The target is cytochrome P450 4c3 from Araneoidea, possibly a single domain of it.

Target sequence: MWTLFLIGHHQDVQIKIHDELDRVFGEDVERHASESDLNELNYLEYAMKETLRLYPIVPLYGRQTQEEMKICGHTIPEKTSCFVLAYFLHRDKDVFPDPEKFDPDRFLPENAAKIPDCAYMPFSAGPRNCIGQKFALMEMKTILSFILRNYSIISLDSIDKIQPLVDVRVSPSIPIRINLRRRSIHD

Starting minibinder sequence: HRKPKPKKSEELILKVKAHGLTIRVVRLTLEYEDDDDDDDGELPIYIVRFKPEGDGKVRVTFRVDKNGNVVITFTLDDGTSVTITVAYDKKKKN

Predicted structure:
């Protein structure tokens, strides 16, 4: 999970999350998290949103629009298979200065208000209801709060060694796209 | 959240037709308000559209290479695949 990995590399962020968890849950470290408790975990949510900025979910496997929809003012016809490259969008340096830096403070309300609506798409483009997205975020908060209430995390591998990979297929071990004609001379 | 202005420009970056699959990469440039200067900001958005000939399904995977390019593989029902590479290119405001 990218969220735990990034928190493990950013101890200043982890300290702020622990302080928030201690404030919300108090001394009873074994009590279950309620929906009200999870809604008070604002800084954890900012760290989750920042993780999704750097490593957005971008799958379009088997997906197509069922009806006309708009993406950032661009109309997509019905029955169209498409997706947006959120990886580039989330790294635009004019919207997200120092774009490779993991900085949950980007999502503080005063800072988040400056982000154009179309600049942040952590979930794939397509028909989704707000209720389903809200439940997914609450499930993530439940798991993350449980782990972080009970543990401190130290990430062992450097970020540079871990390449982002979205694999929704059984992939061959060998990349295809080799231009044989270019290298016949070097035989 | 700032709303982007509806002013836009579209640019076809790539069109590939191979193995009964048509792929188009379109770069859409939207404008948005920037409170810190007199000029509005620009937001380039890359939209990938694809269409198989017939009713087969297409599986899409992607990865990021060491240069920061997005490498996208489209896999057809018979296991044939098409791979494209997309690089980020920021366009000046018109």

All structures here, and all judgments of whether a change helps or harms binding, are computed rather than measured.

## Trial 1: Val58

Glutamate in place of binder Val58 has a strongly unfavorable predicted effect, so the starting design remains the incumbent, the best design so far. This loop valine only grazes target Tyr61, yet the variant cannot be placed reliably on the target. A charge may be poorly tolerated here, but so slight a contact does not explain the loss.

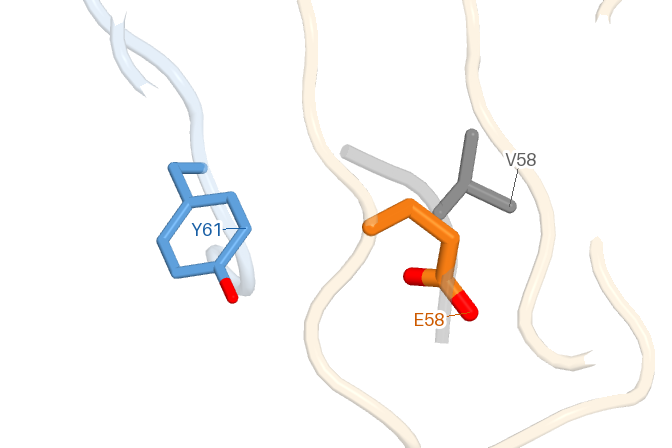
Glutamate (orange) in place of binder Val58 (gray), laid onto the earlier pose beside target Tyr61 (blue). Dashes in these pictures mark polar contacts in a single prediction; the discussion ignores those that don't recur across predictions.

## Trial 2: Glu10, Phe50, Asp65

Alanine in place of binder Glu10, arginine in place of Phe50 and asparagine in place of Asp65 appear to compromise predicted binding severely. In the incumbent, Glu10 hydrogen-bonds to target His74, Phe50 rests against target Ser81 and Phe83, and Asp65 skims target Gln163. The variant has no dependable pose. Trading an aromatic contact for a charge is a plausible cause, though not an isolated one.

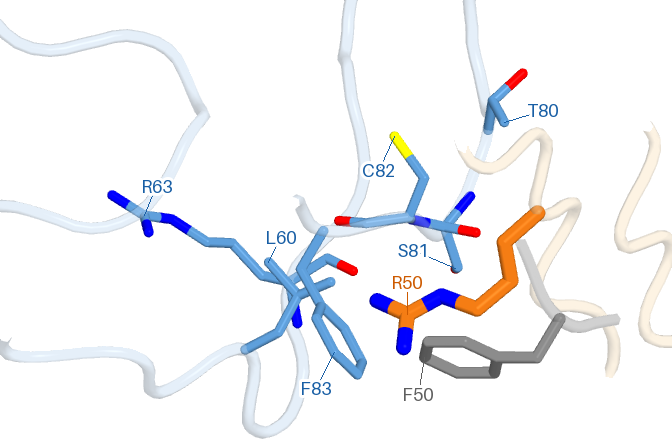
Arginine in place of binder Phe50, laid onto the earlier pose near target Ser81, Cys82 and Phe83.

## Trial 3: Lys8, Ile45

Aspartate in place of binder Lys8, with alanine in place of Ile45, is a large predicted regression from the incumbent. Lys8, in a loop, hardly reaches target Gly73 and His74, while Ile45, on strand 3, lies against target Cys72. Alanine may leave that hydrophobic contact unfilled, but there is no trustworthy complex to check.

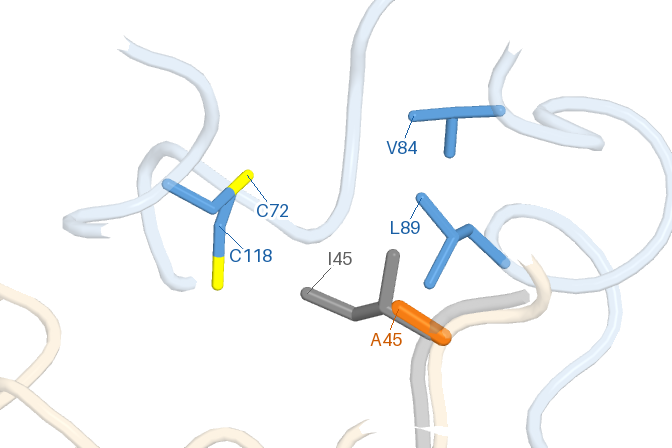
Alanine in place of binder Ile45, with target Cys72, Val84, Leu89 and Cys118.

## Trial 4: Val48

Carrying alanine in place of Val48, the binder is greatly impaired in predicted binding relative to the incumbent. On strand 3, Val48 forms a backbone hydrogen bond with target Phe83 and nestles against target Phe83 and Leu85. Alanine could make the same hydrogen bond, yet no convincing pose emerges, suggesting that the strand pairing needs side-chain packing too.

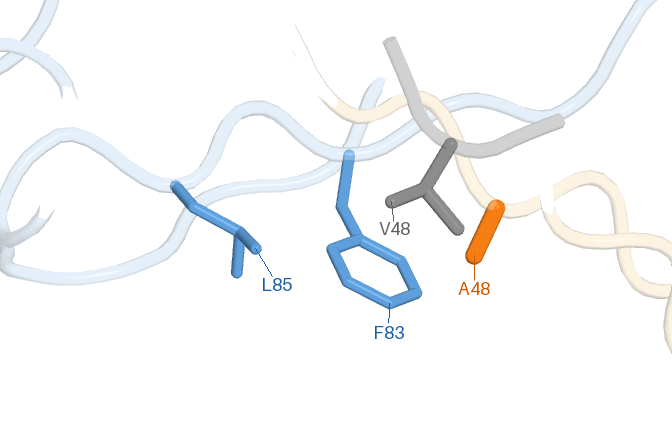
Alanine in place of binder Val48, with target Phe83 and Leu85.

## Trial 5: Arg63, Ser81, Ile84

With leucine in place of binder Arg63, methionine in place of Ser81 and aspartate in place of Ile84, predicted binding is sharply down. Arg63, on strand 4, brushes target Pro164 and Leu165, and the other two, on strand 6, make no steady target contact. These contacts do not explain the result. Aspartate, a poor strand former, might disturb the binder's own sheet.

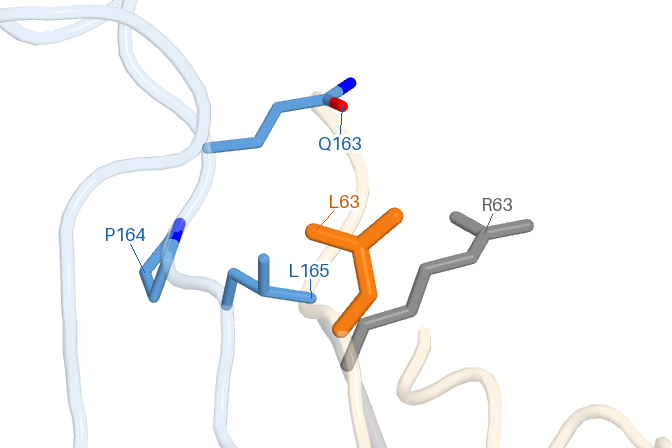
Leucine in place of binder Arg63, with target Gln163, Pro164 and Leu165.

## Trial 6: Val48, Val64

The binder with glutamine in place of Val48 and threonine in place of Val64 is expected to bind far less strongly than the incumbent. Val48 meets target Phe83 and Leu85, while Val64, on strand 4, meets target Tyr87 and Pro164. The new contacts are uncertain, but both replacements add polar groups where nonpolar ones probably fit better.

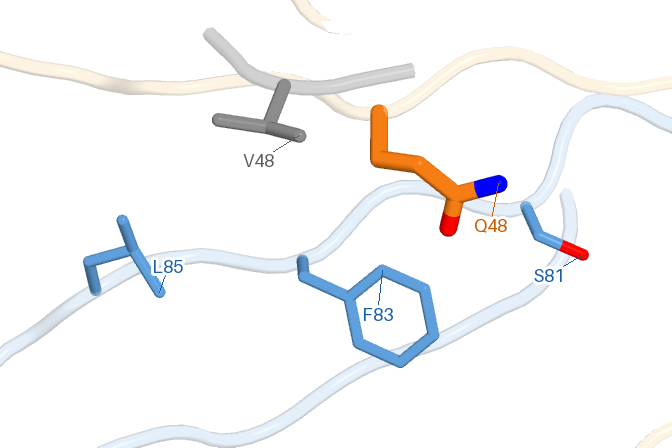
Glutamine in place of binder Val48, with target Ser81, Phe83 and Leu85.

## Trial 7: Ala87

The computed effect of aspartate in place of binder Ala87 is strongly unfavorable. This loop alanine makes only glancing contact with target Phe88, and the variant has no reliable pose. A carboxylate may be costly beside that aromatic ring, though the contacts leave the cause open.

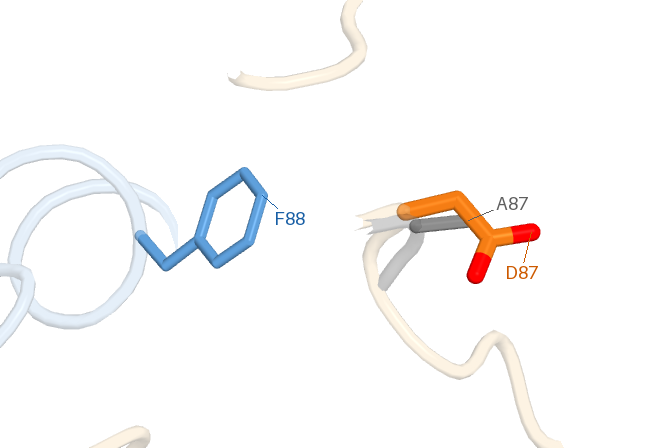
Aspartate in place of binder Ala87, with target Phe88.

## Trial 8: Leu43, Val48, Phe50

Phenylalanine in place of binder Leu43, alanine in place of Val48 and methionine in place of Phe50 appear to weaken modelled binding greatly. All lie on strand 3, where Leu43 fits among target Leu89, Asp92, Cys118 and Ala119, and the other two share target Phe83. No credible complex results. Alanine at 48 is already damaging alone, so this says little about its companions.

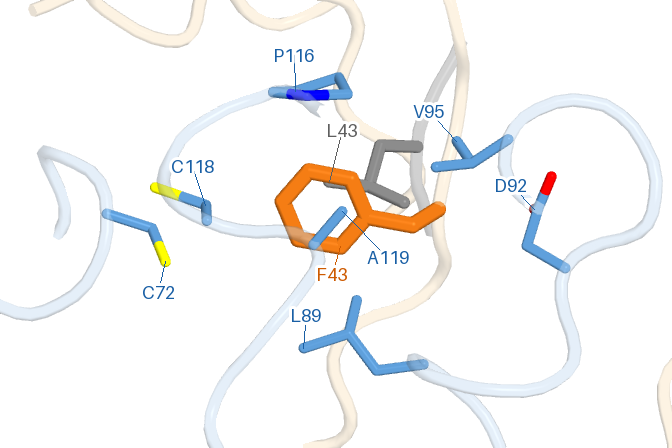
Phenylalanine in place of binder Leu43, laid onto the earlier pose near target Leu89, Asp92, Cys118 and Ala119.

## Trial 9: Arg59, Thr61, Val86

Tryptophan in place of binder Arg59, valine in place of Thr61 and isoleucine in place of Val86 give a large computed regression from the incumbent. Arg59 grazes target Tyr61 and Asp167, Thr61 leans on that same aspartate, and Val86 meets target Leu85 and Phe88. Lost polarity near the aspartate or crowding from added bulk could be responsible, but the variant's placement is too uncertain to tell.

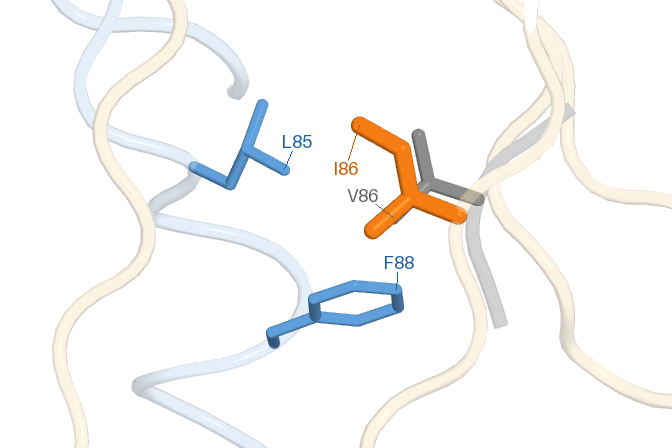
Isoleucine in place of binder Val86, with target Leu85 and Phe88.

## Trial 10: Lys8, Tyr88

Carrying proline in place of both Lys8 and Tyr88, the binder is improved in predicted binding and becomes the incumbent. Pro8 settles against target Gly73, which lysine only brushes. Pro88 keeps tyrosine's contact with target Phe88 but gives up its hydrogen bond to target Asp92.

Elsewhere, binder Phe50 gains contact with target Gly62, while target Leu60 gains packing from binder Arg59 and a backbone hydrogen bond with binder Val60. Binder Tyr32 and Arg49 lose contact with target Val95 and Cys82, respectively, and binder Lys90 loses its salt bridge to target Asp92. The prolines may stiffen their loops in a useful shape, though neither can be credited alone.

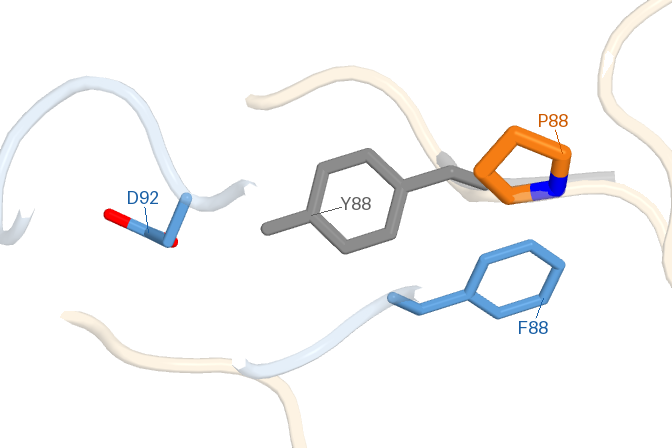
Proline in place of binder Tyr88, with target Phe88 and Asp92.

## Trial 11: Ile45

With methionine in place of binder Ile45, predicted binding is up, and the replacement joins the prolines in the incumbent. Isoleucine touches target Cys72 and Leu89; methionine keeps both and also reaches target Val84 and Met121. Its longer, flexible side chain probably fills this hydrophobic patch better, consistent with the loss in the variant bearing alanine here. Binder Val26 also gains contact with target His74, while binder Leu30 leaves target Cys118.

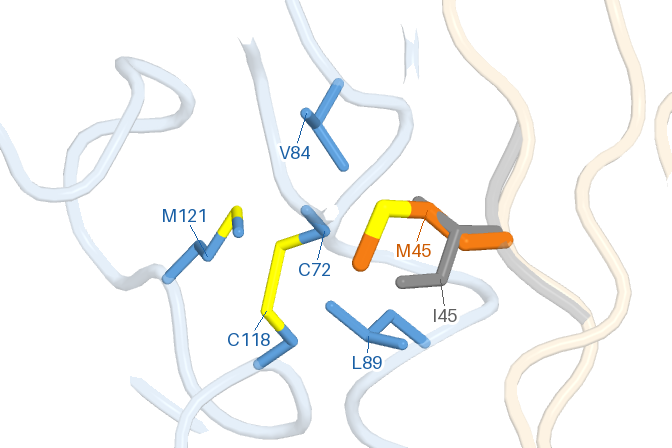
Methionine in place of binder Ile45, with target Cys72, Val84, Leu89 and Met121.

## Trial 12: His1, Arg24, Phe62

The binder with serine in place of His1, glutamate in place of Arg24 and methionine in place of Phe62 is predicted to bind more strongly than the incumbent, and all three carry forward. Positions 1 and 24 make no steady target contact before or after. On strand 4, Met62 keeps phenylalanine's contact with target Val58 and recovers the packing and backbone hydrogen bond with target Val166 seen in the starting design. Its flexibility may ease backbone pairing, but its contribution is not isolated.

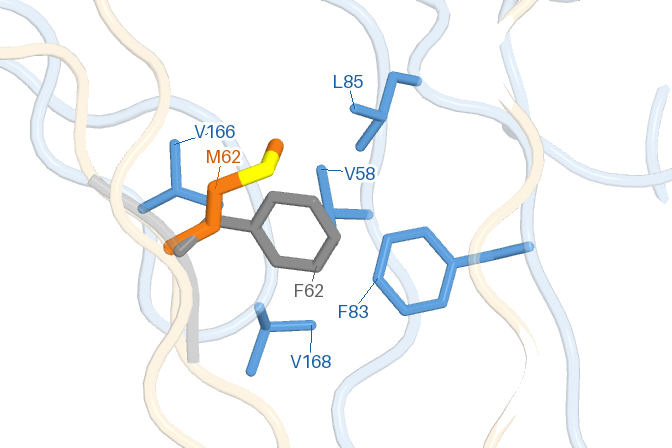
Methionine in place of binder Phe62, with target Val58, Phe83, Leu85 and Val166.

## Trial 13: Arg2, Tyr32, Asp65

Methionine in place of binder Arg2, arginine in place of Tyr32 and serine in place of Asp65 have a strongly unfavorable predicted effect. In the incumbent, loop residues Arg2 and Tyr32 both lie against target Pro116 and hydrogen-bond to the target backbone, at Lys114 and Asp117 respectively. Asp65 scarcely meets target Gln163. The variant lacks a convincing pose, perhaps because the hold on that target loop loosens.

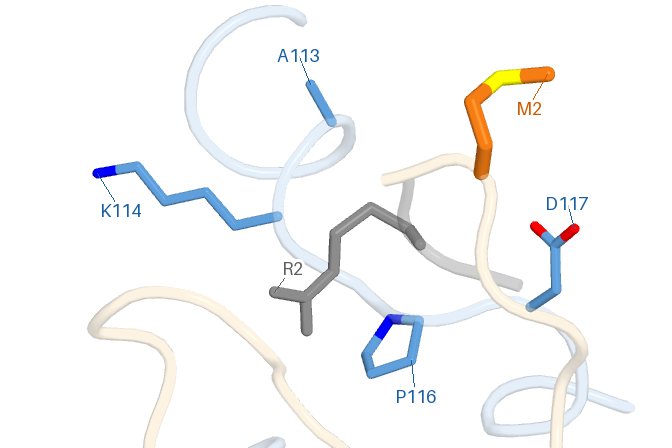
Methionine in place of binder Arg2, laid onto the earlier pose near target Lys114, Pro116 and Asp117.

## Trial 14: Ile47, Val60

Alanine in place of both binder Ile47 and Val60 appears to compromise computed binding severely. Ile47, on strand 3, contacts target Ile71 and His74. Val60, on strand 4, touches target Phe83 and pairs with the backbone of target Leu60. No reliable pose remains, and shortening both side chains plausibly removes too much hydrophobic surface.

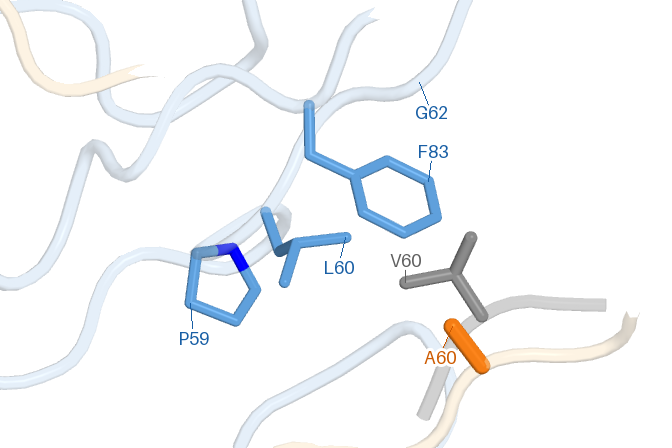
Alanine in place of binder Val60, with target Leu60 and Phe83.

## Trial 15: Lys3, Arg49, Pro52

Asparagine in place of binder Lys3, glutamate in place of Arg49 and threonine in place of Pro52 mark a steep predicted regression from the incumbent. Arg49, on strand 3, hydrogen-bonds to target His74 and lies along target Ile76, whereas Lys3 and Pro52 merely skim target Asp117 and Gln64, respectively. The shorter, oppositely charged glutamate is a natural suspect, though the new contacts are unresolved.

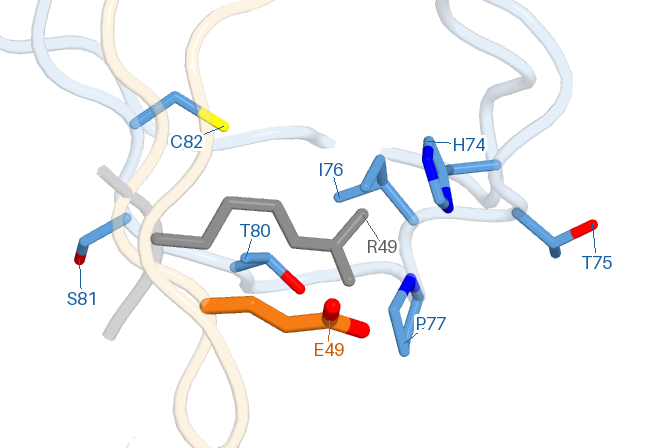
Glutamate in place of binder Arg49, with target His74 and Ile76.

## Trial 16: Arg2, Phe50

The binder with asparagine in place of both Arg2 and Phe50 is expected to bind far less strongly than the incumbent. Arg2 engages target Lys114, Pro116 and Asp117, and Phe50 covers target Gly62, Ser81 and Phe83. The variant cannot be positioned with confidence. Asparagine probably supplies neither arginine's reach nor phenylalanine's broad nonpolar face, and either loss could matter.

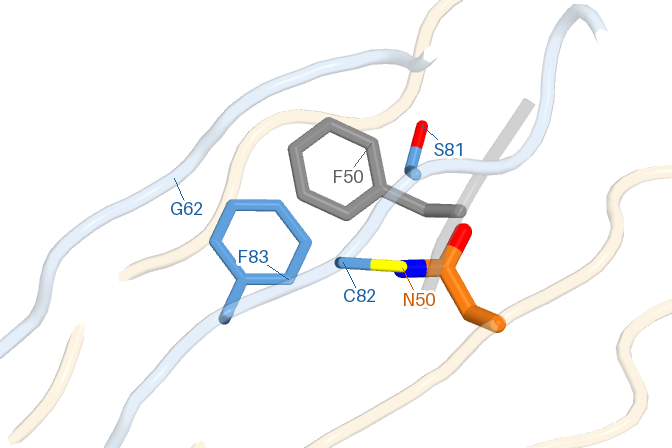
Asparagine in place of binder Phe50, with target Gly62, Ser81 and Phe83.

## What this target wants

The best design is the incumbent from trial 12, predicted to bind far better than the start, with a confidently modelled interface. It carries Ser1, Pro8, Glu24, Met45, Met62 and Pro88.

Final sequence: SRKPKPKPSEELILKVKAHGLTIEVVRLTLEYEDDDDDDDGELPMYIVRFKPEGDGKVRVTMRVDKNGNVVITFTLDDGTSVTITVAPDKKKKN

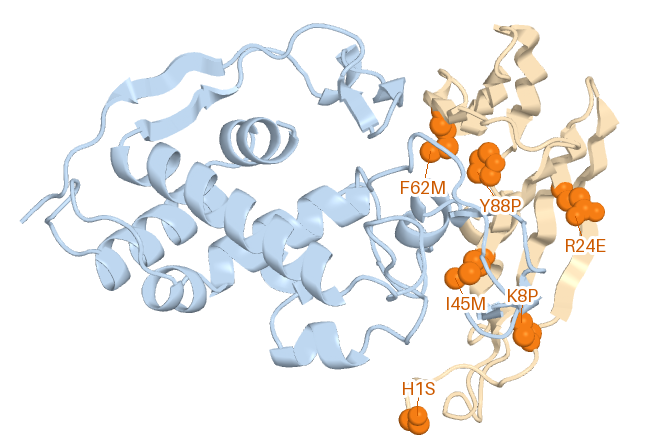
The final complex, with the target pale blue, the binder pale orange and side chains that differ from the start as orange spheres.

The predictions favor a binder that pairs two strands with the target's backbone. Binder Tyr46, Val48 and Phe50 pair with target Leu85, Phe83 and Ser81, while binder Val60, Met62 and Val64 pair with target Leu60, Val166 and Pro164. Hydrophobic or aromatic side chains appear to suit these positions, along with binder positions 43, 45, 47 and 86. The clearest evidence supports valine over alanine at 48 and methionine over isoleucine at 45.

Around this core, the favored binder keeps Arg2 and Tyr32 hydrogen-bonded to the target backbone, and Glu10 and Arg49 to target His74. Prolines at binder positions 8 and 88 and methionine at 62 are supported only in combination with other replacements.

The predictions disfavor shrinking the core side chains or making them polar. They also disfavor glutamate at binder position 58 and aspartate at 87, even though the original residues there hardly touch the target.